# Tuning a minibinder against a Prevotella RHS repeat protein

The starting design was a 66-residue minibinder with a short opening strand and four helices. It sat against the strand-rich surface of an RHS repeat-associated core domain-containing protein from Prevotella.

The target sequence, possibly a single domain of that protein: MKKNQSQVQGKETTLGERPIRIYIYEALNRLIHATGKAKNASYDMAMTFGRMSEPLTKVQKVDSTTTAKSYNFAYKYEDSNHPTAPTQIGHDHYTYDANGNPTLVTNDSANTTREMYWDEDNRLMALSDNAS

The starting binder: SIYLFGDIFNMTEKEVEKKAEEIWEGMGLIMSKEDFVEKVKQVAALKNSKNAAKSRWLAIEISQQR

A model of the two together, with the target as the first chain:
């Protein structure tokens, strides 16, 4: 059972002080749409998946001013030895350690990096934002 | 800037929520605060799990840039 995720609720509250989120799942219980409405914004996120349930696309459209942003991500899986570990999502390029943990992300549009640090139990310890 | 998760696997649910909110505000993530907090709570609830698939996808998602 997915933890605390909402199913399609069929109704919407628009009074502006509480966000409303509606989640749509397809027959294999994969999230294909999430819509949100808040006081000053509404947005719709849609995903597609491959045969191994790996994300292939993730598109978010925002209709007004929010902290949320619009984007259109295509996922690439260029390492045939690890076919469900993305090597690129949009402008972000991912490098992994020998245990399959992502350790470095480089953005080829902003020329920025983020690093991830993992302990010997493969637990995420820290994130580094090295944007300049 | 470096953002430490700390020992979220030994924190209470409330402590995990507070830690996740601090990281979210500090990093300026494209993910909503509510979504990030929920994902960190899910990772923390795995306790000693060696199957880190959720942790790896969390790291991928929070590292995404526009």
């Amino acid at each position: 059972m997915k933890k605390n995720q909402s199913q399609v609720q069929g109704k919407e509250t628009t009074l502006g002080e509480r966000p409303i989120r509606i989640y749509i799942y397809e027959a294999l219980n994969r999230l294909i749409h999430a819509t949100g409405k808040a006081k000053n914004a509404s947005y719709d996120m849609a995903m597609t998946f491959g045969r191994m349930s790996e994300p292939l696309t993730k598109v978010q459209k925002v209709d007004s001013t929010t902290t949320a942003k619009s984007y259109n991500f295509a996922y690439k899986y260029e390492d045939s030895n690890h076919p469900t570990a993305p090597t690129q999502i949009g402008h972000d390029h991912y490098t992994y350690d020998a245990n399959g943990n992502p350790t470095l992300v480089t953005n080829d549009s902003a020329n920025t990096t983020r690093e991830m640090y993992w302990d010997e139990d493969n637990r995420l310890m820290a994130l580094s934002d090295n944007a300049s | 800037s470096i953002y430490l998760f700390g020992d979220i696997f030994n924190m209470t649910e409330k402590e995990v929520e507070k830690k996740a909110e601090e990281i979210w505000e500090g990093m300026g993530l494209i993910m909503s605060k509510e979504d990030f907090v929920e994902k960190v709570k899910q990772v923390a609830a795995l306790k000693n799990s060696k199957n880190a698939a959720k942790s790896r996808w969390l790291a991928i998602e929070i590292s995404q840039q526009r």

At one end of the interface, binder residues S1, Y3 and F5 formed backbone hydrogen bonds with the target strand running from M125 to D129. The binder's fourth helix supplied much of the packing, setting R56 against the target's N99–P102 loop, W57 and I60 around target P86, and A59 against target W118.

Every structure and effect described here was computed by a predictive model rather than measured. Each variant carried substitutions in the binder and was compared with its parent, the best design up to that point.

## 1. I62Y

I62, in the fourth helix, rested against target L127 and hydrogen-bonded through its backbone to target R114. With tyrosine there, predicted binding went down sharply. The variant could not be placed reliably on the target, perhaps because the ring needed more room than the site offered.

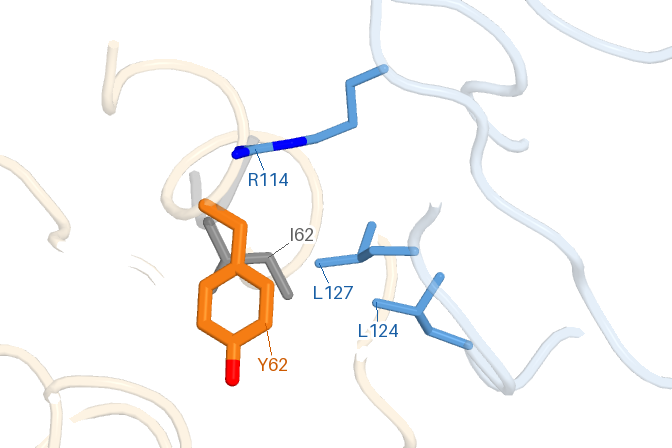
I62Y near target R114, L124 and L127, with the old side chain in gray, the new one in orange and target residues in blue. The close-ups each come from a single predicted structure, whose polar contacts are dashed; the discussion ignores those that don't recur across predictions.

## 2. S55I

S55, earlier in the same helix, lay against target W118. The binder with S55I roughly matched its parent in predicted affinity. Isoleucine met the same tryptophan and found no further partner, suggesting that hydrophobic bulk was tolerated here but had little to add. Serine stayed.

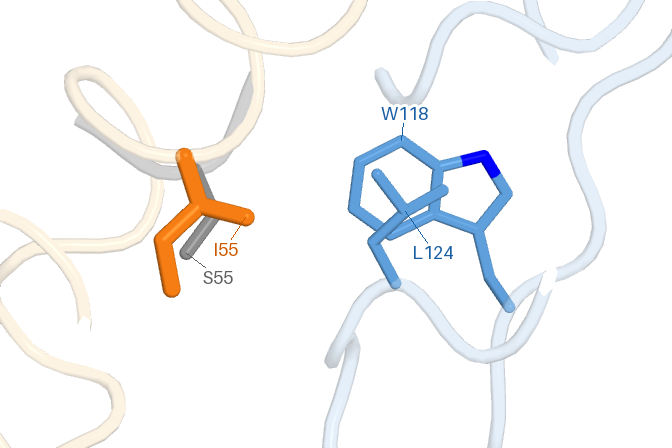
S55I beside target W118 and L124.

## 3. I62L

Leucine moved the branch point of I62, the side chain resting on target L127, without changing its size. As I read the prediction, I62L was a non-event for binding. Leucine only grazed target R114, L124 and L127, while binder Y3 gained packing against L127, possibly compensating. The parent was retained.

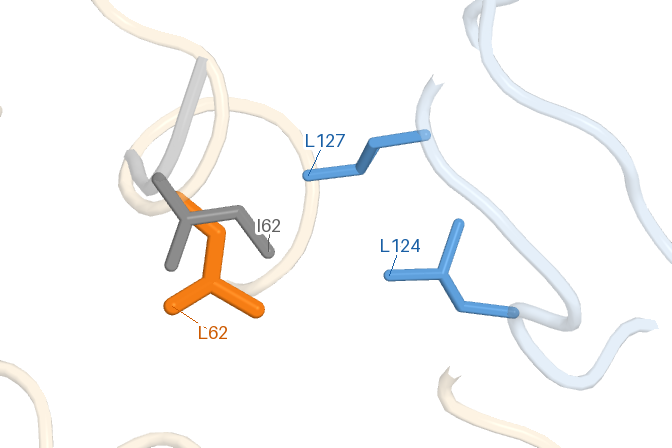
I62L with target L124 and L127.

## 4. Q42E

Q42, in the third helix, had no lasting contact with the target, and glutamate gave it a negative charge in nearly the same shape. Set against the parent, the variant's predicted affinity came out far behind. No dependable bound arrangement emerged, and the contacts do not explain why.

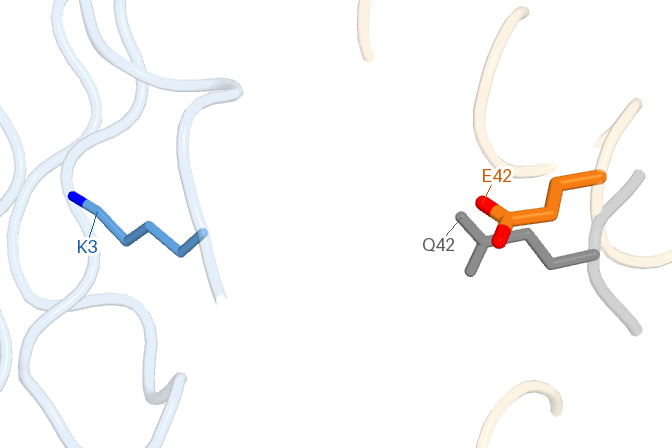
Q42E shown with target K3.

## 5. A59I

A59 pointed its methyl group from the fourth helix onto target W118. Following A59I, the modelled complex showed severely impaired binding. The binder's placement became uncertain. Alanine probably allowed a close approach between helix and target that the larger, branched isoleucine obstructed.

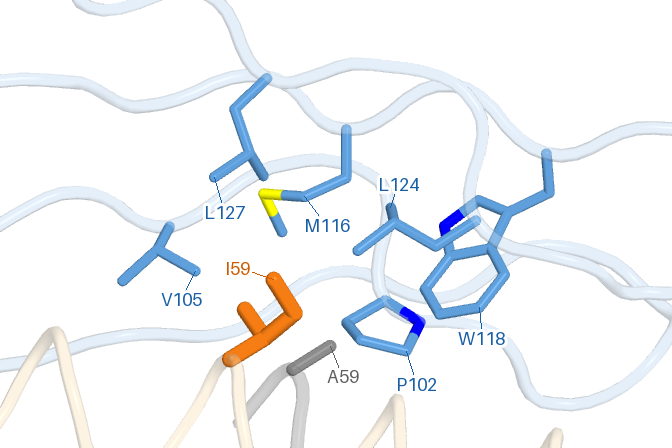
A59I among target P102, V105, M116, W118, L124 and L127.

## 6. S1E

S1 began the binder's strand, pairing backbone to backbone with target D129. When glutamate went in, predicted affinity held. The same hydrogen bond persisted, as one might expect of an interaction that uses no side-chain atoms. The substitution was not carried forward.

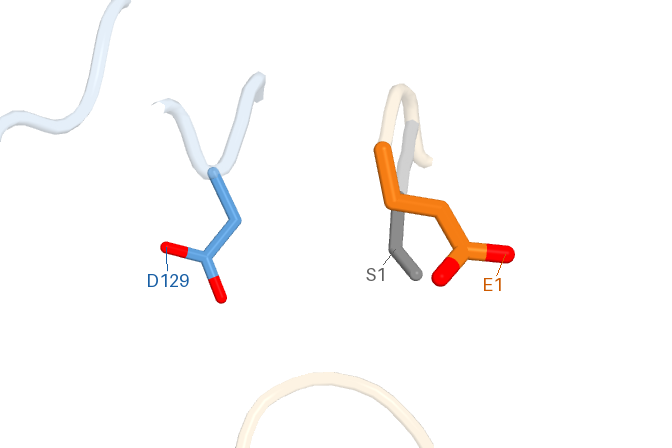
S1E next to target D129.

## 7. Q64S

Q64, in the binder's tail, leaned on target F73. On shortening it to serine, computed binding stayed put. Serine lost that packing and merely brushed target R114, while binder G6 gained a backbone hydrogen bond to target M125. The two changes may have balanced out, and glutamine was kept.

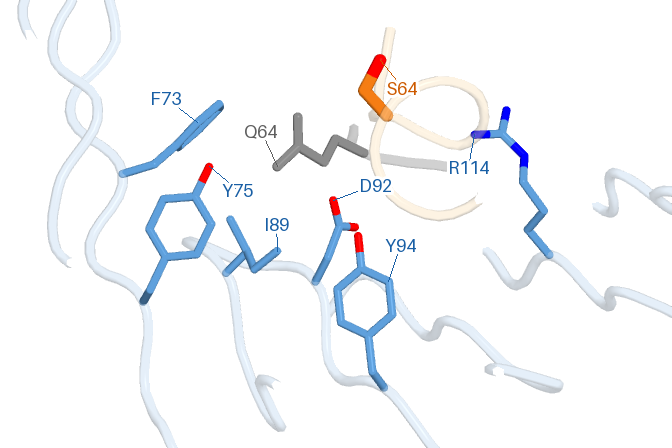
Q64S with target residues including F73, Y94 and R114.

## 8. A52Q

A52, in the fourth helix, made only glancing contact with target N122. The binder with A52Q was predicted to bind about as well as its parent. The longer side chain did settle against N122, but apparently that contact was worth little, so the parent stood.

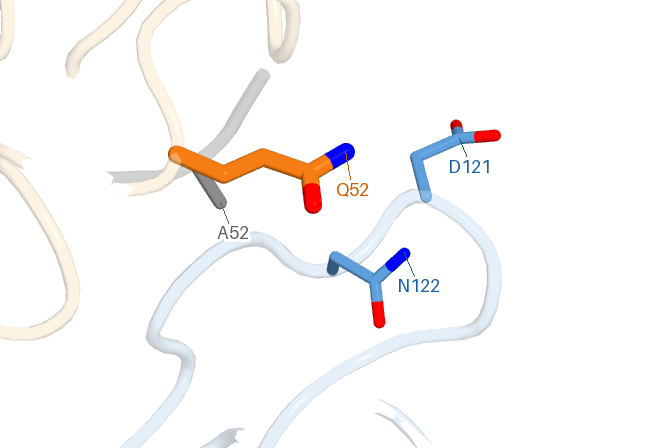
A52Q beside target D121 and N122.

## 9. Q42A

This substitution trimmed Q42, which had no regular target partner, to a methyl group. The way I see it, Q42A made no real difference to predicted binding. Alanine also stayed clear of the target, and it was not adopted. Since the amide seemed dispensable, the trouble with Q42E more likely came from introducing glutamate than from losing glutamine.

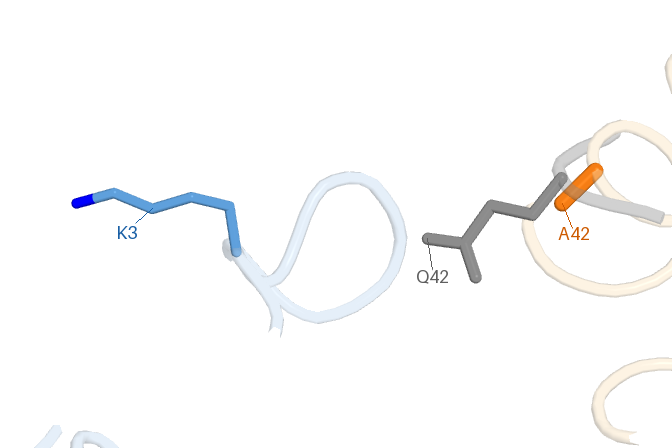
Q42A shown with target K3.

## 10. N48M

N48, in the loop before the fourth helix, hydrogen-bonded to target R123. The computed affinity of the N48M variant fell far short of the parent's. No trustworthy complex was obtained. Methionine lacks asparagine's amide oxygen, so a plausible cause is that the arginine lost a good polar partner.

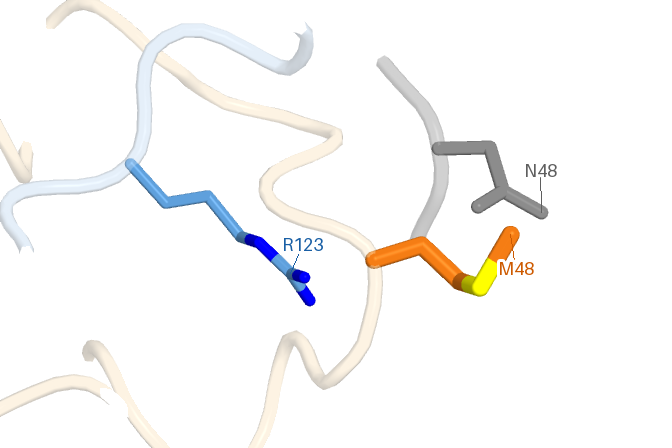
N48M next to target R123.

## 11. M27Y and R56Y

Two tyrosines went in together. Binder M27 had rested on target R114 and L127, while binder R56 lay along target G100, N101 and P102, hydrogen-bonding to N101 and the backbone of N99. Following the double substitution, predicted binding was greatly weakened, and the binder had no well-defined position. Tyrosine would struggle to reproduce arginine's hydrogen bonds, but either substitution could have been responsible.

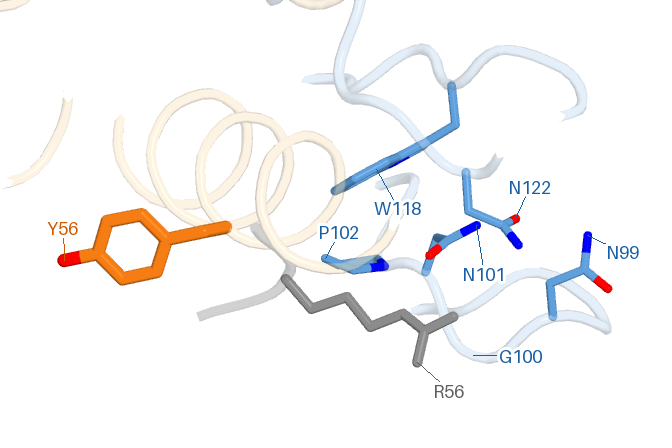
R56Y, with the variant laid onto the parent's pose, near target N99, G100, N101 and P102.

## 12. F9Y

F9, in the first helix, packed against target R123. When tyrosine took its place, predicted affinity rose. The ring kept R123 and also reached target L124, and Y9 formed a hydrogen bond to the L124 backbone. Binder G6 gained a backbone bond to target M125 too. The added hydroxyl probably supplied a polar anchor without sacrificing aromatic packing. This variant became the parent.

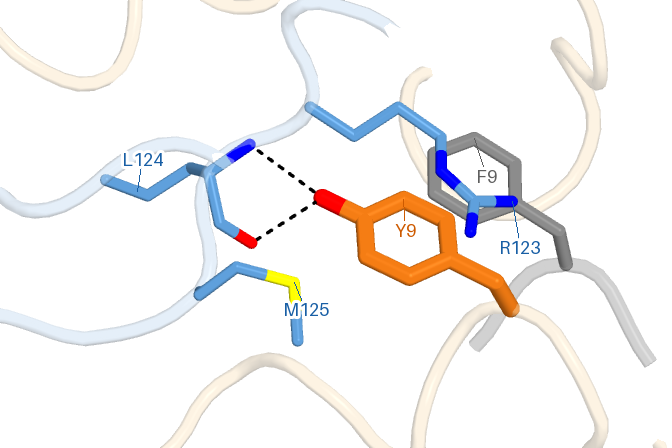
F9Y with target R123, L124 and M125.

## 13. I62L alongside Y9

In the new parent, I62 still touched target L127 and bonded through its backbone to target R114. With I62L in this background, predicted binding went down. Leucine preserved both interactions, but contacts shifted elsewhere: notably, binder I30 left target Y71 and F73 for A68, and binder W57 lost target P55. The effect of leucine seemed to depend on how the rest of the binder settled, and isoleucine stayed.

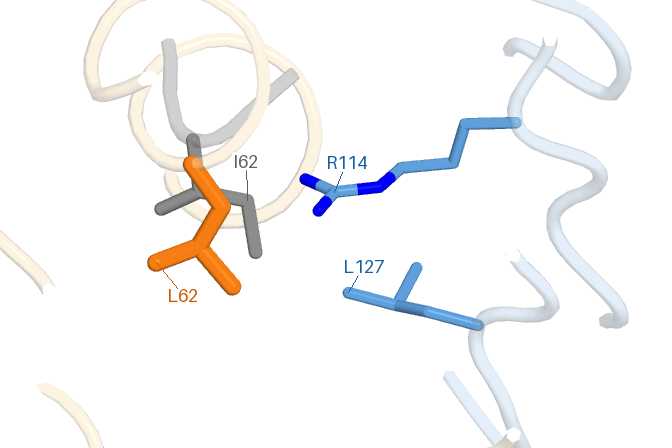
I62L beside target R114 and L127.

## 14. V43L

V43, in the third helix, made no consistent contact with the target. The binder with V43L was predicted to outbind its parent. Leucine, one carbon larger, reached target L124, probably extending the hydrophobic cluster formed there by binder F5 and Y9.

Elsewhere, binder F5, A52 and Q65 gained packing on target L127, N122 and R114, respectively. Binder S55 loosened from target W118, and the backbones of binder I60 and I62 each lost a hydrogen bond. V43L was carried forward with F9Y.

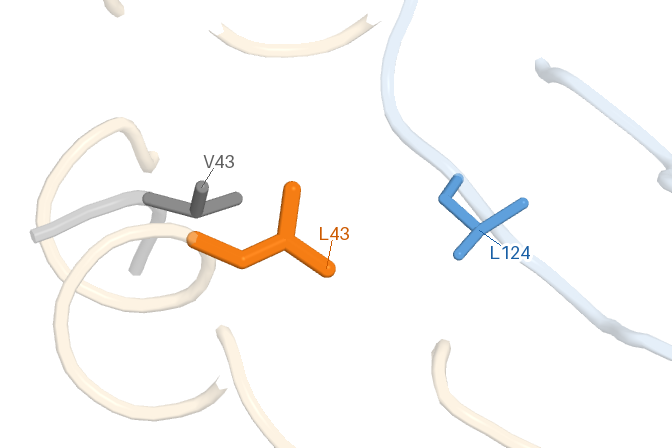
V43L next to target L124.

## 15. S55D

By now S55 only skimmed target W118 and N122. To my eye, the prediction made S55D a loss for binding. Aspartate touched those residues just as lightly, and binder A52 lost its packing on N122. Since isoleucine had been tolerated in an earlier parent, an unpartnered charge beside the tryptophan is a likelier cause than size. Serine was retained.

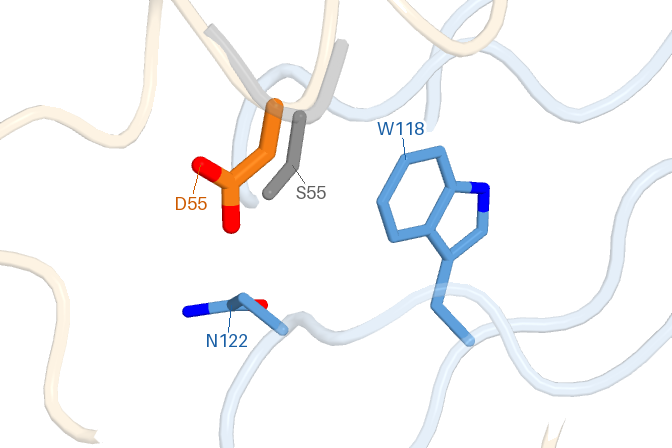
S55D beside target W118 and N122.

## 16. E22K and R66Q

E22, in the second helix, had no steady partner on the target. R66, at the binder's tip, hydrogen-bonded to the backbone of target S70 and used its own backbone to bond to target N107. The double variant's predicted affinity came out about even with the parent's.

K22 remained off the interface, Q66 kept only the N107 bond, and binder M27 gained packing on target R114. The S70 bond may have mattered little, or opposing effects may have cancelled. The parent was unchanged.

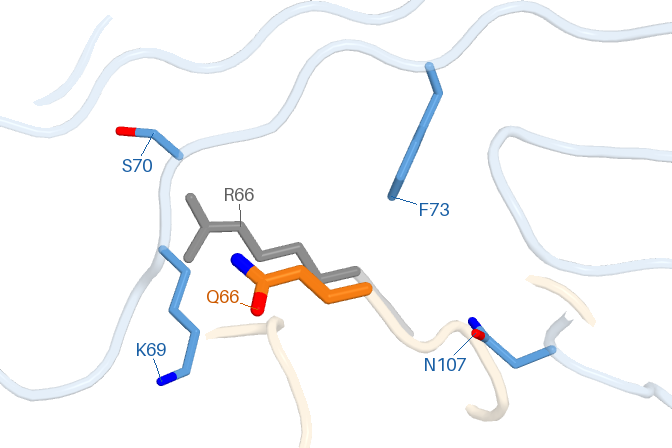
R66Q with target K69, S70, F73 and N107.

## 17. L29V and R66Q

Here the replacement of R66, with its bonds to target S70 and N107, was paired with a shortening of L29, a loop residue that grazed target K69 and R114. Following these substitutions, the modelled complex showed improved binding.

V29 made the same faint contacts, but Q66 now nestled against target F73, G90 and H91 and hydrogen-bonded to H91. Binder M27 and the G28 backbone engaged target R114, and binder A59 reached target L124. Loop and tail may have adjusted together, though neither substitution was tested alone and R66Q had brought no gain with E22K. Both entered the parent.

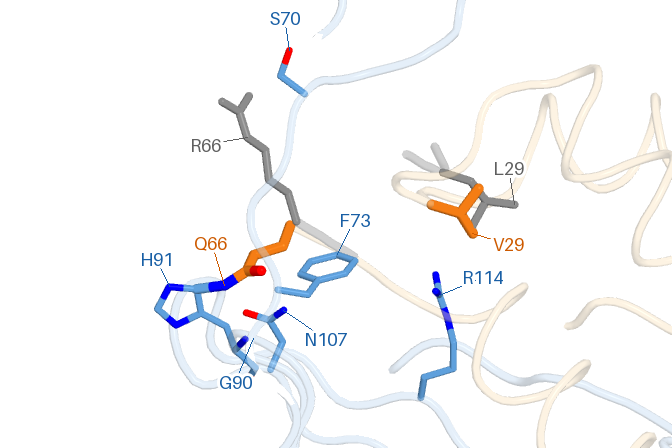
R66Q and L29V with target residues including F73, G90, H91 and R114.

## 18. I30P

I30 extended from a binder loop onto target K69, Y71 and F73. When proline was put there, predicted affinity fell. Proline kept only K69, while the binder's backbone bonds to target R114 rearranged. Losing both aromatic partners is a likely explanation, although proline's rigid backbone may also have reshaped the loop. Isoleucine stayed.

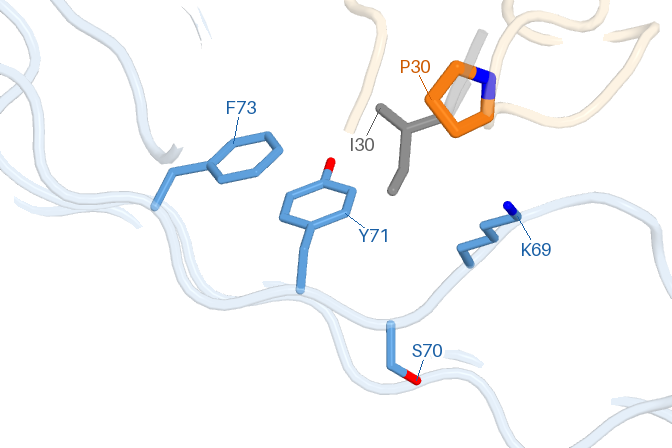
I30P near target K69, S70, Y71 and F73.

## 19. E34Q

E34, in the third helix, lightly brushed target T67. With its charge removed by E34Q, computed binding stayed where it was. Glutamine formed a hydrogen bond to target R21, but such a peripheral bond may offer little over bonding to water. The substitution was left out.

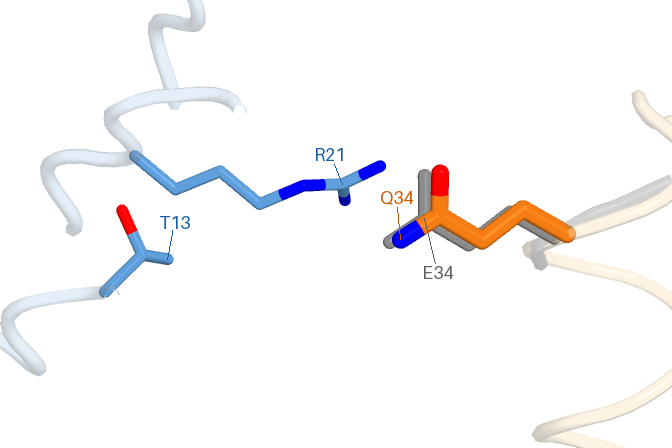
E34Q with target T13 and R21.

## What this target wants from a binder

The best design was variant 17, which combined F9Y, L29V, V43L and R66Q. Its predicted binding was far better than that of the starting design, and its interface was modelled with confidence.

Its sequence: SIYLFGDIYNMTEKEVEKKAEEIWEGMGVIMSKEDFVEKVKQLAALKNSKNAAKSRWLAIEISQQQ

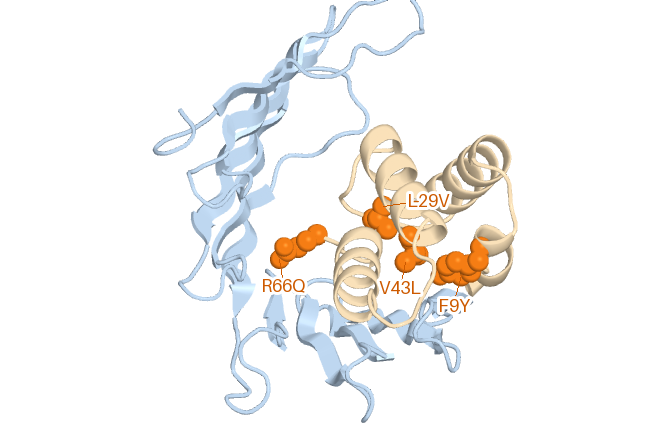
The whole final complex, with the target in pale blue, the binder in pale orange and side chains that differ from the start as orange spheres.

The predictions favored a binder that pairs its backbone with the target's M125–D129 strand and covers target L124 and L127 with hydrophobic side chains. Alongside binder F5, that meant a tyrosine at position 9, able both to pack and to hydrogen-bond, and a leucine at 43, long enough to reach L124.

In the binder's fourth helix, they favored a small residue at 59 and isoleucine at 62. R56 supplied hydrogen bonds to a target loop, and W57 and I60 covered target prolines and tyrosines, though none of these three was varied alone. In the binder's loops, the preferred choices were a polar asparagine at 48, a hydrophobic isoleucine at 30 against target Y71 and F73, and V29 together with Q66. Binder positions 1, 34, 52 and 64 each tolerated the one alternative tried.

The predictions argued against extra bulk at binder positions 59 and 62, acidic residues at 42 and 55, methionine at 48, proline at 30, and paired tyrosines at 27 and 56.